# A minibinder for alanine-tRNA ligase

Our target is alanine-tRNA ligase from Pasteurellaceae, possibly a single domain of it: MQAGSDLAKSAVKINGVSVILHQLDGIETKSLRVMVDDLKNQLGSGVIVFASILDEKVNLVVGVTNDLTSKIKAGDLVNLMAQQVGGKGGGRPDMAMAGGSQPENVTQALTIAQNWLNEKL

Our starting design is a 70-residue helical minibinder: SEEEELEELVKDAIQFLIAQAYVELDIDAEKTLDEERVRELVKKYYEQGLSFQEIADKAFEELFAEELAQ

Backbone model:
């Protein structure tokens, strides 16, 4: 059992697409990337957005399954979120990460991500 | 083509490694990252069948060995 399997139950549908969007504090970026990759495999098709506050910094990871990368680029979303938390990021269309210095804005970043996904999906 | 696919993979790796250096080491590598070295590492590990995450992790350790060492 992976920690990500419990999170798969939290998936919601946005225009028929599975989306997991969650704040998971105290988790370093590498662990978030592993969790995202596991959830991509569990969902088969979907978008995963994680934010974590660790040591007063924000770690952001976005995953997009390959069938969706023509519509949604992980880097576009993660950089939109990073702008809210005073940071920057990058990556691939199916997996991108960012850091930020303003943990007080994590809820806003997650809200903006959900709104963006409502518009793009 | 395979050459075009490798070039895109290298471009993606460069962006990911810059982000990783910022997140994990607080280093702005945008202007200092050795892109030819990244290409060599990506090609090497891609040909071994490694995933992008594994390639990025191995390249990061090799490219930032001094910063990771104490």

Let's look at the site. The target offers a run of strands rich in glycine, from K88 through G89, G90 and G91 to R92, and on through M95, M97, A98 and G99. Nearby are K57 and N59 on another strand, and a helical region carrying T29, K30, R33 and D37.

The binder lays helix 1 across this surface, making contacts through D12, F16, A19, Q20, Y22 and V23. Its loop residue D28 pairs with target K88, while helix 3 reaches the target's arginines through F52, Q53 and D57.

Every structure and every shift in binding here is a computational prediction, with no experiment behind it. We compare each mutant with the reference, meaning the best design so far, and changes always refer to binder residues.

## Helix 1 and the arginine-facing side

We begin with Y22Q, replacing a tyrosine that rests on target K88 and G99. The prediction is essentially unchanged, so we keep the starting design. Glutamine only grazes K88, which suggests that the ring's packing is not essential at this stage.

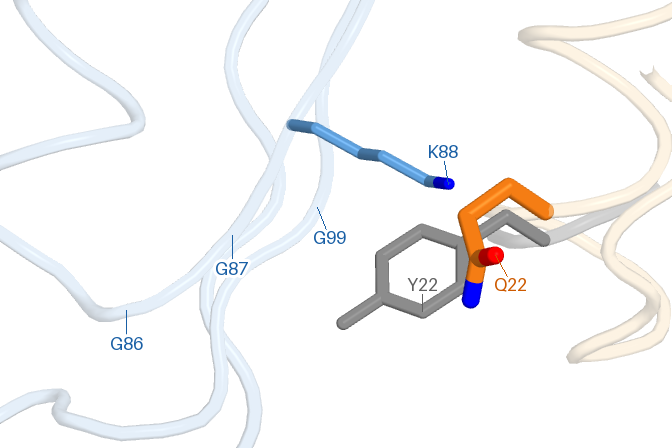
Y22Q near target G86, G87, K88 and G99, with the old side chain in gray, the new one in orange and target residues in blue. These views use one predicted model apiece and draw its polar contacts as dashes; some don't hold up in repeat predictions, and the text doesn't count them.

Next comes F16L+Q20V+V23Y. F16 sits among target R33, G91, M95 and M97, Q20 touches M97, and V23 touches T29 and A98. This mutant is expected to be a weaker binder. The model cannot place it reliably, so we have no new contacts to read. Losing the central ring or crowding position 23 could each be responsible.

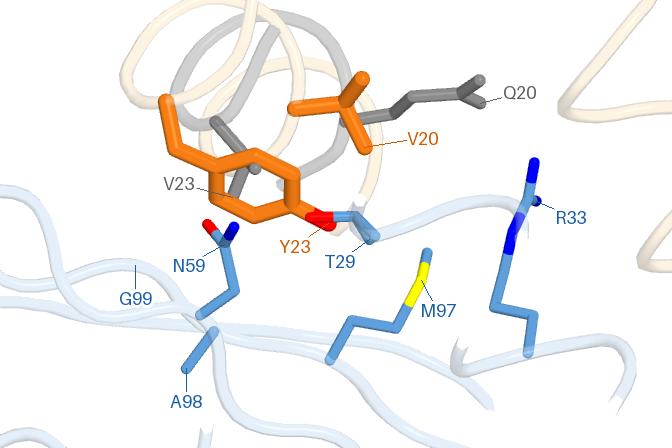
V23Y and Q20V beside target T29, R33, N59, M97, A98 and G99.

On helix 3, D57Q removes the charge from a salt bridge with target R33. It comes out about level in the prediction, and the reference stays. Glutamine hydrogen-bonds to the same arginine, so a neutral polar partner seems sufficient.

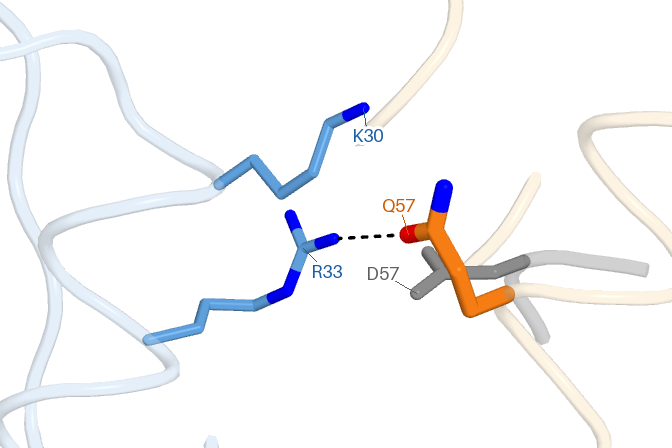
D57Q with target K30 and R33.

Now take F16E+Y22T+D26E+F52L. F16 and Y22 have the contacts we just saw, loop residue D26 brushes target K57, and F52 lies against target R92. The calculation disfavors this combination. No dependable pose emerges. Three aromatic rings disappear together, and a carboxylate would plausibly be ill-suited to the methionines around position 16.

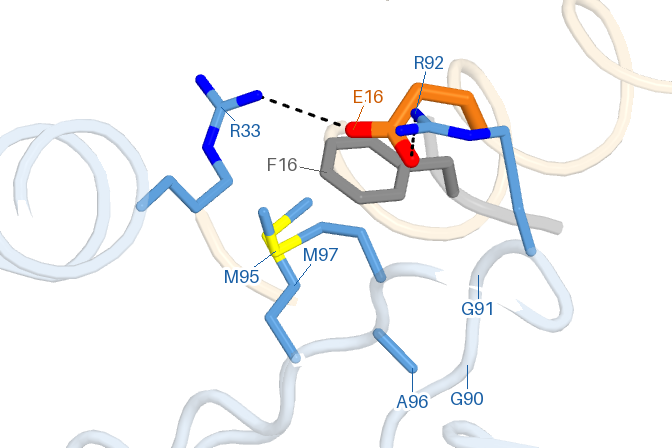
F16E among target R33, G90, G91, R92, M95 and M97.

Q20L changes just the glutamine lying against target M97. This mutant comes out ahead in the prediction and becomes our reference. Leucine keeps the M97 contact, and binder Y22 picks up target G87. The likely reason is that a hydrocarbon side chain suits methionine better than an amide, which gives up favorable contacts with water when buried.

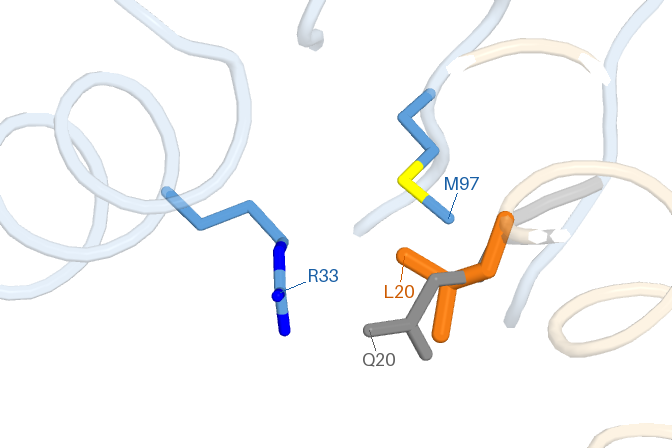
Q20L beside target M97 and R33.

## Helix 1 and the loop that follows it

Consider L9Y+F16L+D26I+F52N. L9 grazes target R92 and F52 leans on it, F16 touches R33, G91 and M97, and D26 lightly meets K57. The result is expected to be a much weaker binder. Its placement is uncertain. Shrinking F16 and making position 52 polar may strip away useful packing, but we cannot separate the effects.

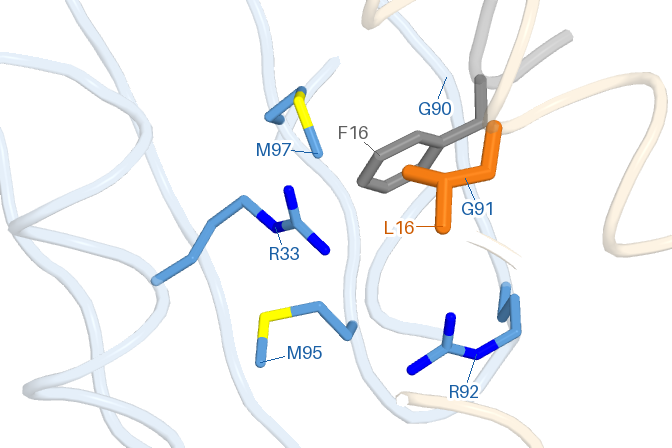
F16L with target R33, G90, G91, R92, M95 and M97.

In L9W+Q15P+D26G+K31D, all the old residues are peripheral. L9 skims target R92, Q15 skims G90 and G91, D26 skims K57, and K31 has no lasting partner. The calculation favors this mutant, and we carry all four changes forward. W9 and P15 touch the target as lightly as their predecessors, while G26 and D31 make no steady contact. The contacts therefore don't explain the gain, though proline and glycine could alter the binder's backbone preferences.

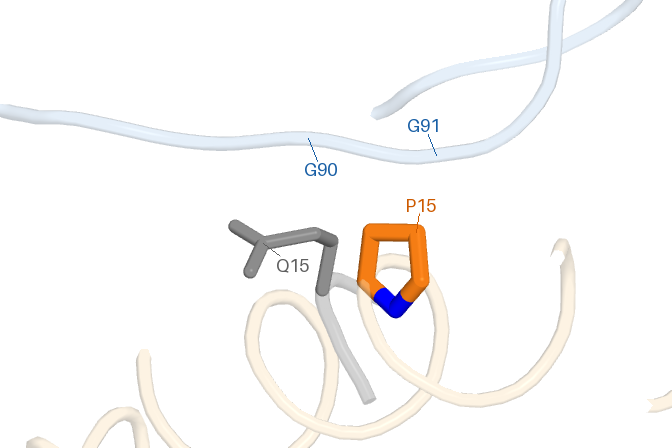
Q15P next to target G90 and G91.

Then we have V23P+F52L+D57N. V23 rests on target T29 and A98, F52 on R92, and D57 now forms salt bridges with K30 and R33. This one falls far behind in the prediction. There is no trustworthy pose. Proline lacks a backbone NH and may disrupt the late part of helix 1, while leucine cannot offer arginine an aromatic face. Since D57Q was tolerated, lost charge alone is a less persuasive explanation.

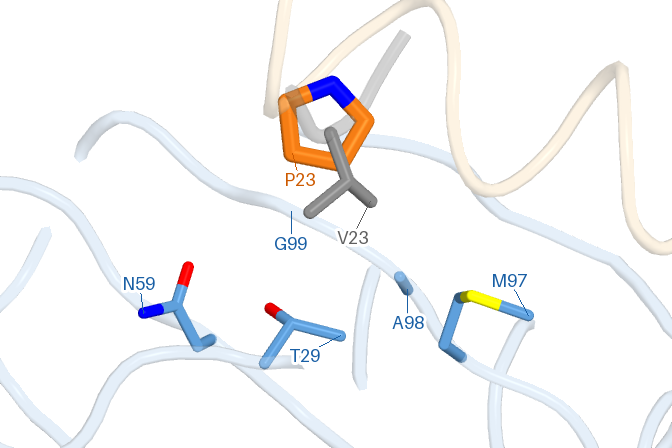
V23P, with the mutant overlaid on the reference pose, near target T29, N59, M97, A98 and G99.

## Around M97 and R33

A19L+L20I+Q53R+D57E involves both contacting helices. A19 fits against target G89, G90 and M97, and L20 against M97. Q53 hydrogen-bonds to R33 and D37 and touches M95, while D57 pairs with K30 and R33. The calculation strongly disfavors the mutant. It yields no reliable complex. Leucine may be too large for position 19, and an arginine at 53 could repel target R33.

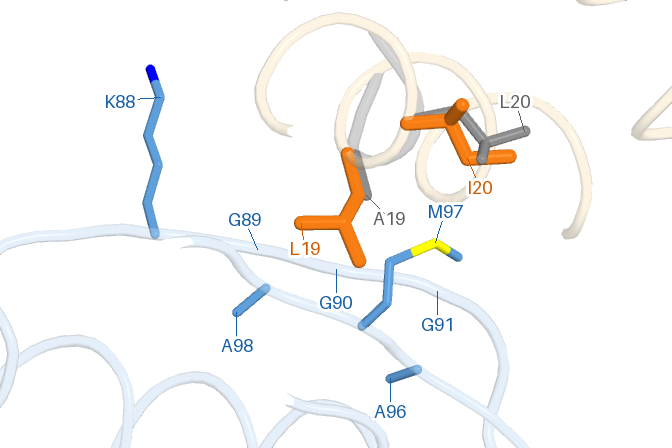
A19L and L20I, overlaid on the reference pose, with target K88, G89, G90, G91, M97 and A98.

F16M+A19L+V23L+Q53E revisits A19 and Q53, along with F16, which touches target R33, G91 and M97, and V23, which touches T29 and A98. We again get what is expected to be a far weaker binder.

This time we can see the binder shift. M16 retains only target M97, L19 meets M97 and A98, L23 moves to N59, and E53 ends up near the like-charged D94. Binder E8 gains a salt bridge to target R92 and Y22 reaches K57, but L20 loses M97 and Y22 leaves K88 and G99. The bulkier residues at 19 and 23 may be pushing the helix out of its seat.

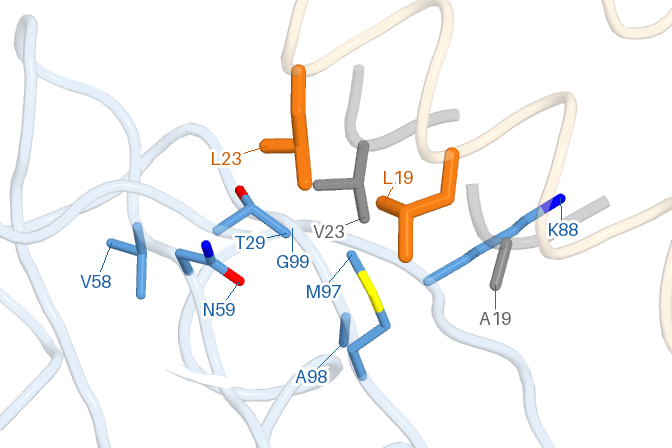
V23L and A19L beside target T29, N59, K88, M97, A98 and G99.

## The K88 edge and the glycine strand

Turn now to I18W+D28E+A65E. Neither I18 on helix 1 nor A65 on helix 3 has a steady target contact, while D28 forms the salt bridge to target K88. This mutant comes out far ahead in the prediction, and it is our new reference.

W18 lies against target K88, whereas E28 and E65 have no steady partner. Along helix 1, W9 settles onto target R92, D12 onto G91 and P15 onto G89. Meanwhile A19 leaves G89 and G90, and Y22 leaves K88. A broad indole ring suits lysine's long chain and positive tip, so W18 is a plausible contributor, although no mutant isolates it.

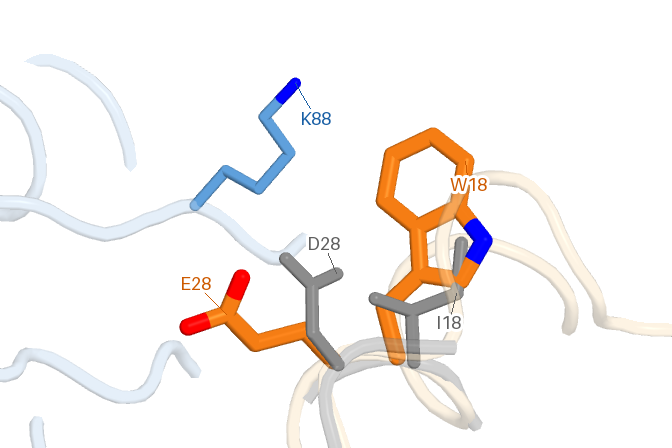
I18W and D28E near target K88, with the previous binder overlaid on the new pose.

Our next mutant is W9V+F16W+W18K+Q53E. W9 covers target R92, W18 covers K88, F16 contacts R33, G90, G91 and M97, and Q53 engages R33, D37 and M95. It is heavily disfavored by the calculation.

V9 and K18 make no steady contact. W16 spreads to target R92 and M95, and E53 pairs with R33 but sits close to the negative D37. Binder D12 and P15 lose their hold on the glycines, although A19 regains target G90 and Y22 finds G87 and K88. Lost packing and charge repulsion could both contribute.

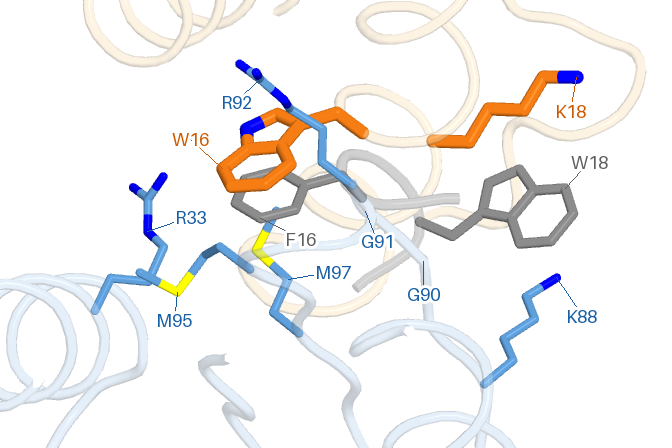
F16W and W18K among target R33, K88, G90, G91, R92, M95 and M97.

E30A trims a loop glutamate that rests against target K88. The prediction hardly moves, and we keep E30. Alanine makes no steady contact, Y22 gains a hydrogen bond to the backbone of target G100, and Q53 loses D37 and M95. The glutamate's contact appears dispensable.

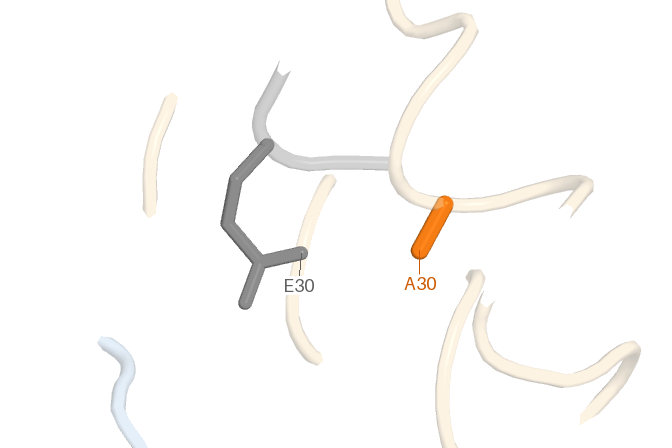
E30A, with the reference binder overlaid on the new pose and no target residue close enough to draw.

Now we see F16W alone, enlarging the ring that meets target R33, G90, G91 and M97. It is expected to be a much weaker binder.

Tryptophan adds target R92 and M95, and binder A19, Y22 and V23 gain G89, G87 and A98, respectively. Yet D12 loses G91, and P15 loses G89 and G90, just as in the earlier mutant containing W16. The larger ring probably props this part of the helix away from the strand. Touching more residues need not mean fitting better.

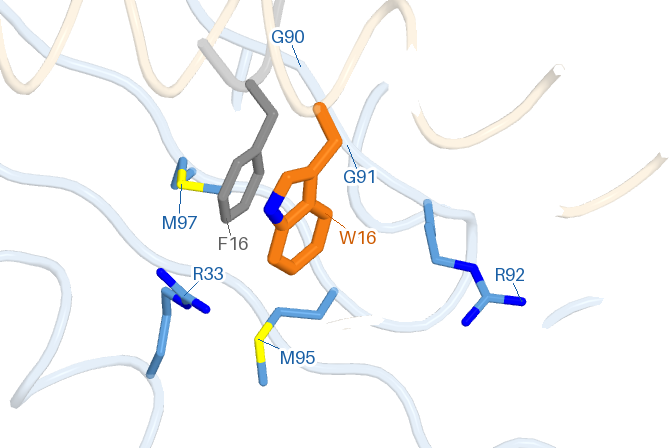
F16W with target R33, G90, G91, R92, M95 and M97.

A19M+F52M+Q53T replaces the alanine now against target M97 and A98, the ring against R92, and the glutamine engaging R33, D37 and M95. The prediction puts this mutant well behind. The model finds no convincing pose. As with A19L, crowding at 19 is plausible, but the lost ring and shorter polar reach on helix 3 may matter too.

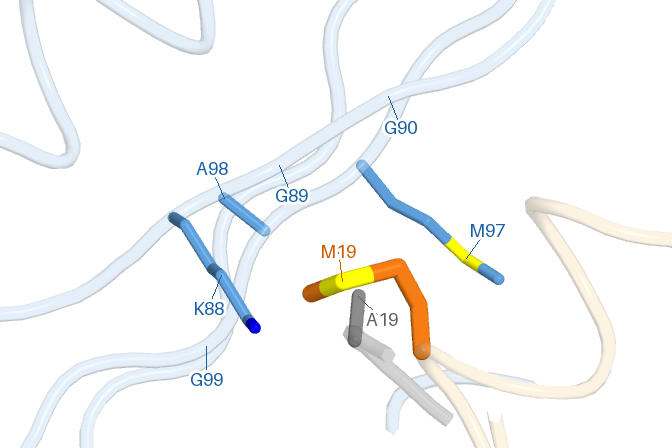
A19M near target K88, G89, G90, M97, A98 and G99.

## Where helix 1 meets the loop

E24F swaps a glutamate that only brushes target T29. The calculation disfavors it by a wide margin. Phenylalanine finds no steady partner. Binder A19 and Y22 gain target G89 and G87, but W9 loses R92, D12 loses G91 and P15 loses G89. Local contacts don't explain this distant effect, and an exposed hydrophobic ring may simply be a poor choice here.

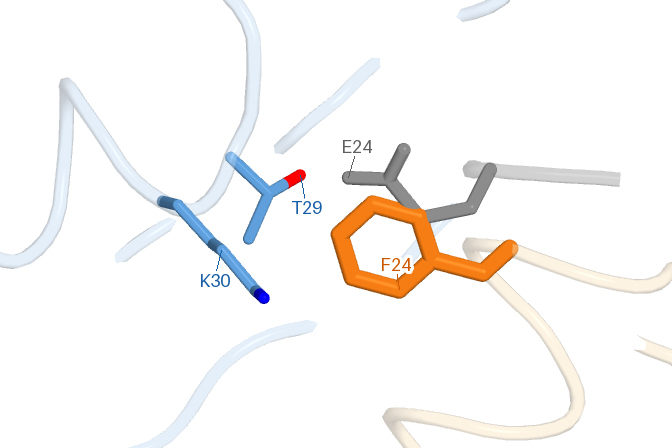
E24F beside target T29 and K30.

G26D restores the original aspartate in place of a glycine with no steady target contact. This mutant lands far behind in the prediction. Aspartate has no steady partner either. The same W9, D12 and P15 contacts vanish, while A19, Y22 and V23 pick up target G90, K88 and A98. Glycine may permit a turn that helps the binder seat itself, which would also fit the poor showing of the combinations containing D26E and D26I.

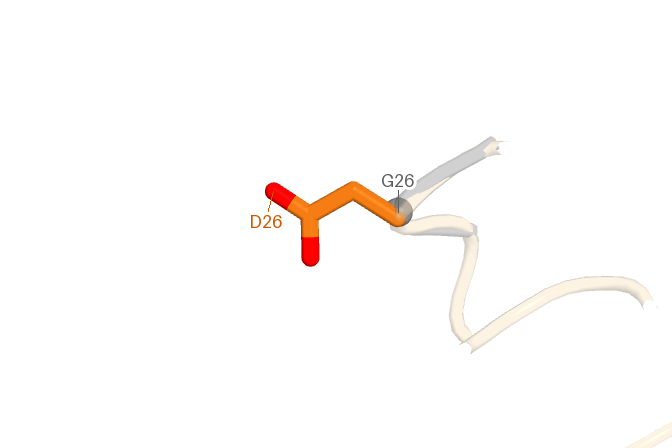
G26D, with the reference binder overlaid on the new pose and no target residue within drawing range.

Y22F removes the hydroxyl from a ring now lying on target K57, G99, G100 and S101. The calculation shows no real preference, so tyrosine stays. Phenylalanine keeps all those contacts, suggesting that the hydroxyl adds little.

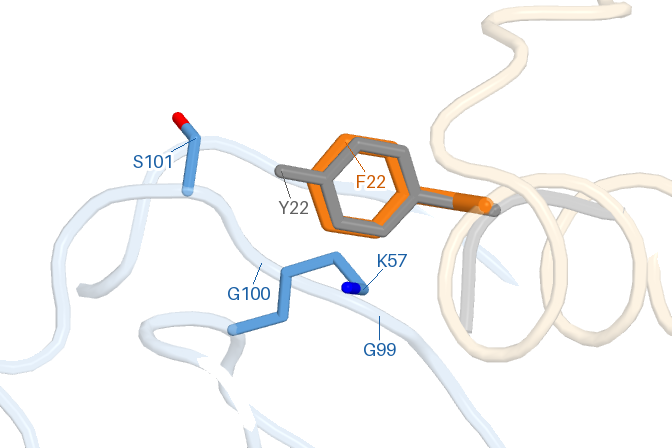
Y22F against target K57, G99, G100 and S101.

## What this target wants

The best design overall carries L9W+Q15P+I18W+Q20L+D26G+D28E+K31D+A65E. It is expected to be a far stronger binder than the starting design, and its interface is modelled with confidence.

Here is its sequence: SEEEELEEWVKDAIPFLWALAYVELGIEAEDTLDEERVRELVKKYYEQGLSFQEIADKAFEELFEEELAQ

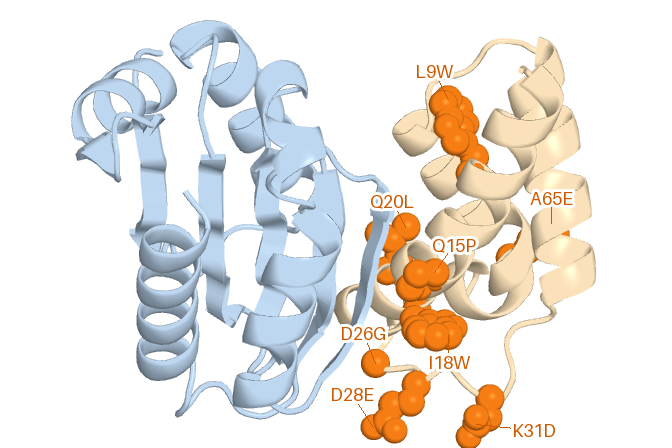
The whole final complex, with the target in pale blue, the binder in pale orange and side chains that differ from the start as orange spheres.

The predictions favor a helix lying close against the target's glycine-rich strand, with binder D12, P15 and F16 in contact. At its center they favor phenylalanine at 16 and a hydrophobic leucine at 20 against target M97. Compact A19 and V23 also look suitable, though they were only changed in combinations.

At the edges, the favored design covers long, positive target side chains with aromatic rings: W18 on K88, and W9 and F52 on R92, which also pairs with binder E8 and D12. Target R33 takes polar partners at 53 and 57, with glutamine serving about as well as aspartate at 57. Positions 22 and 30 tolerate the substitutions tried singly.

The clearest things to avoid, according to the predictions, are tryptophan at 16, phenylalanine at 24 and aspartate in place of glycine at 26. Each loosens the modelled fit of helix 1 around target G89 and G91, even when the changed residue has no steady contact with the target.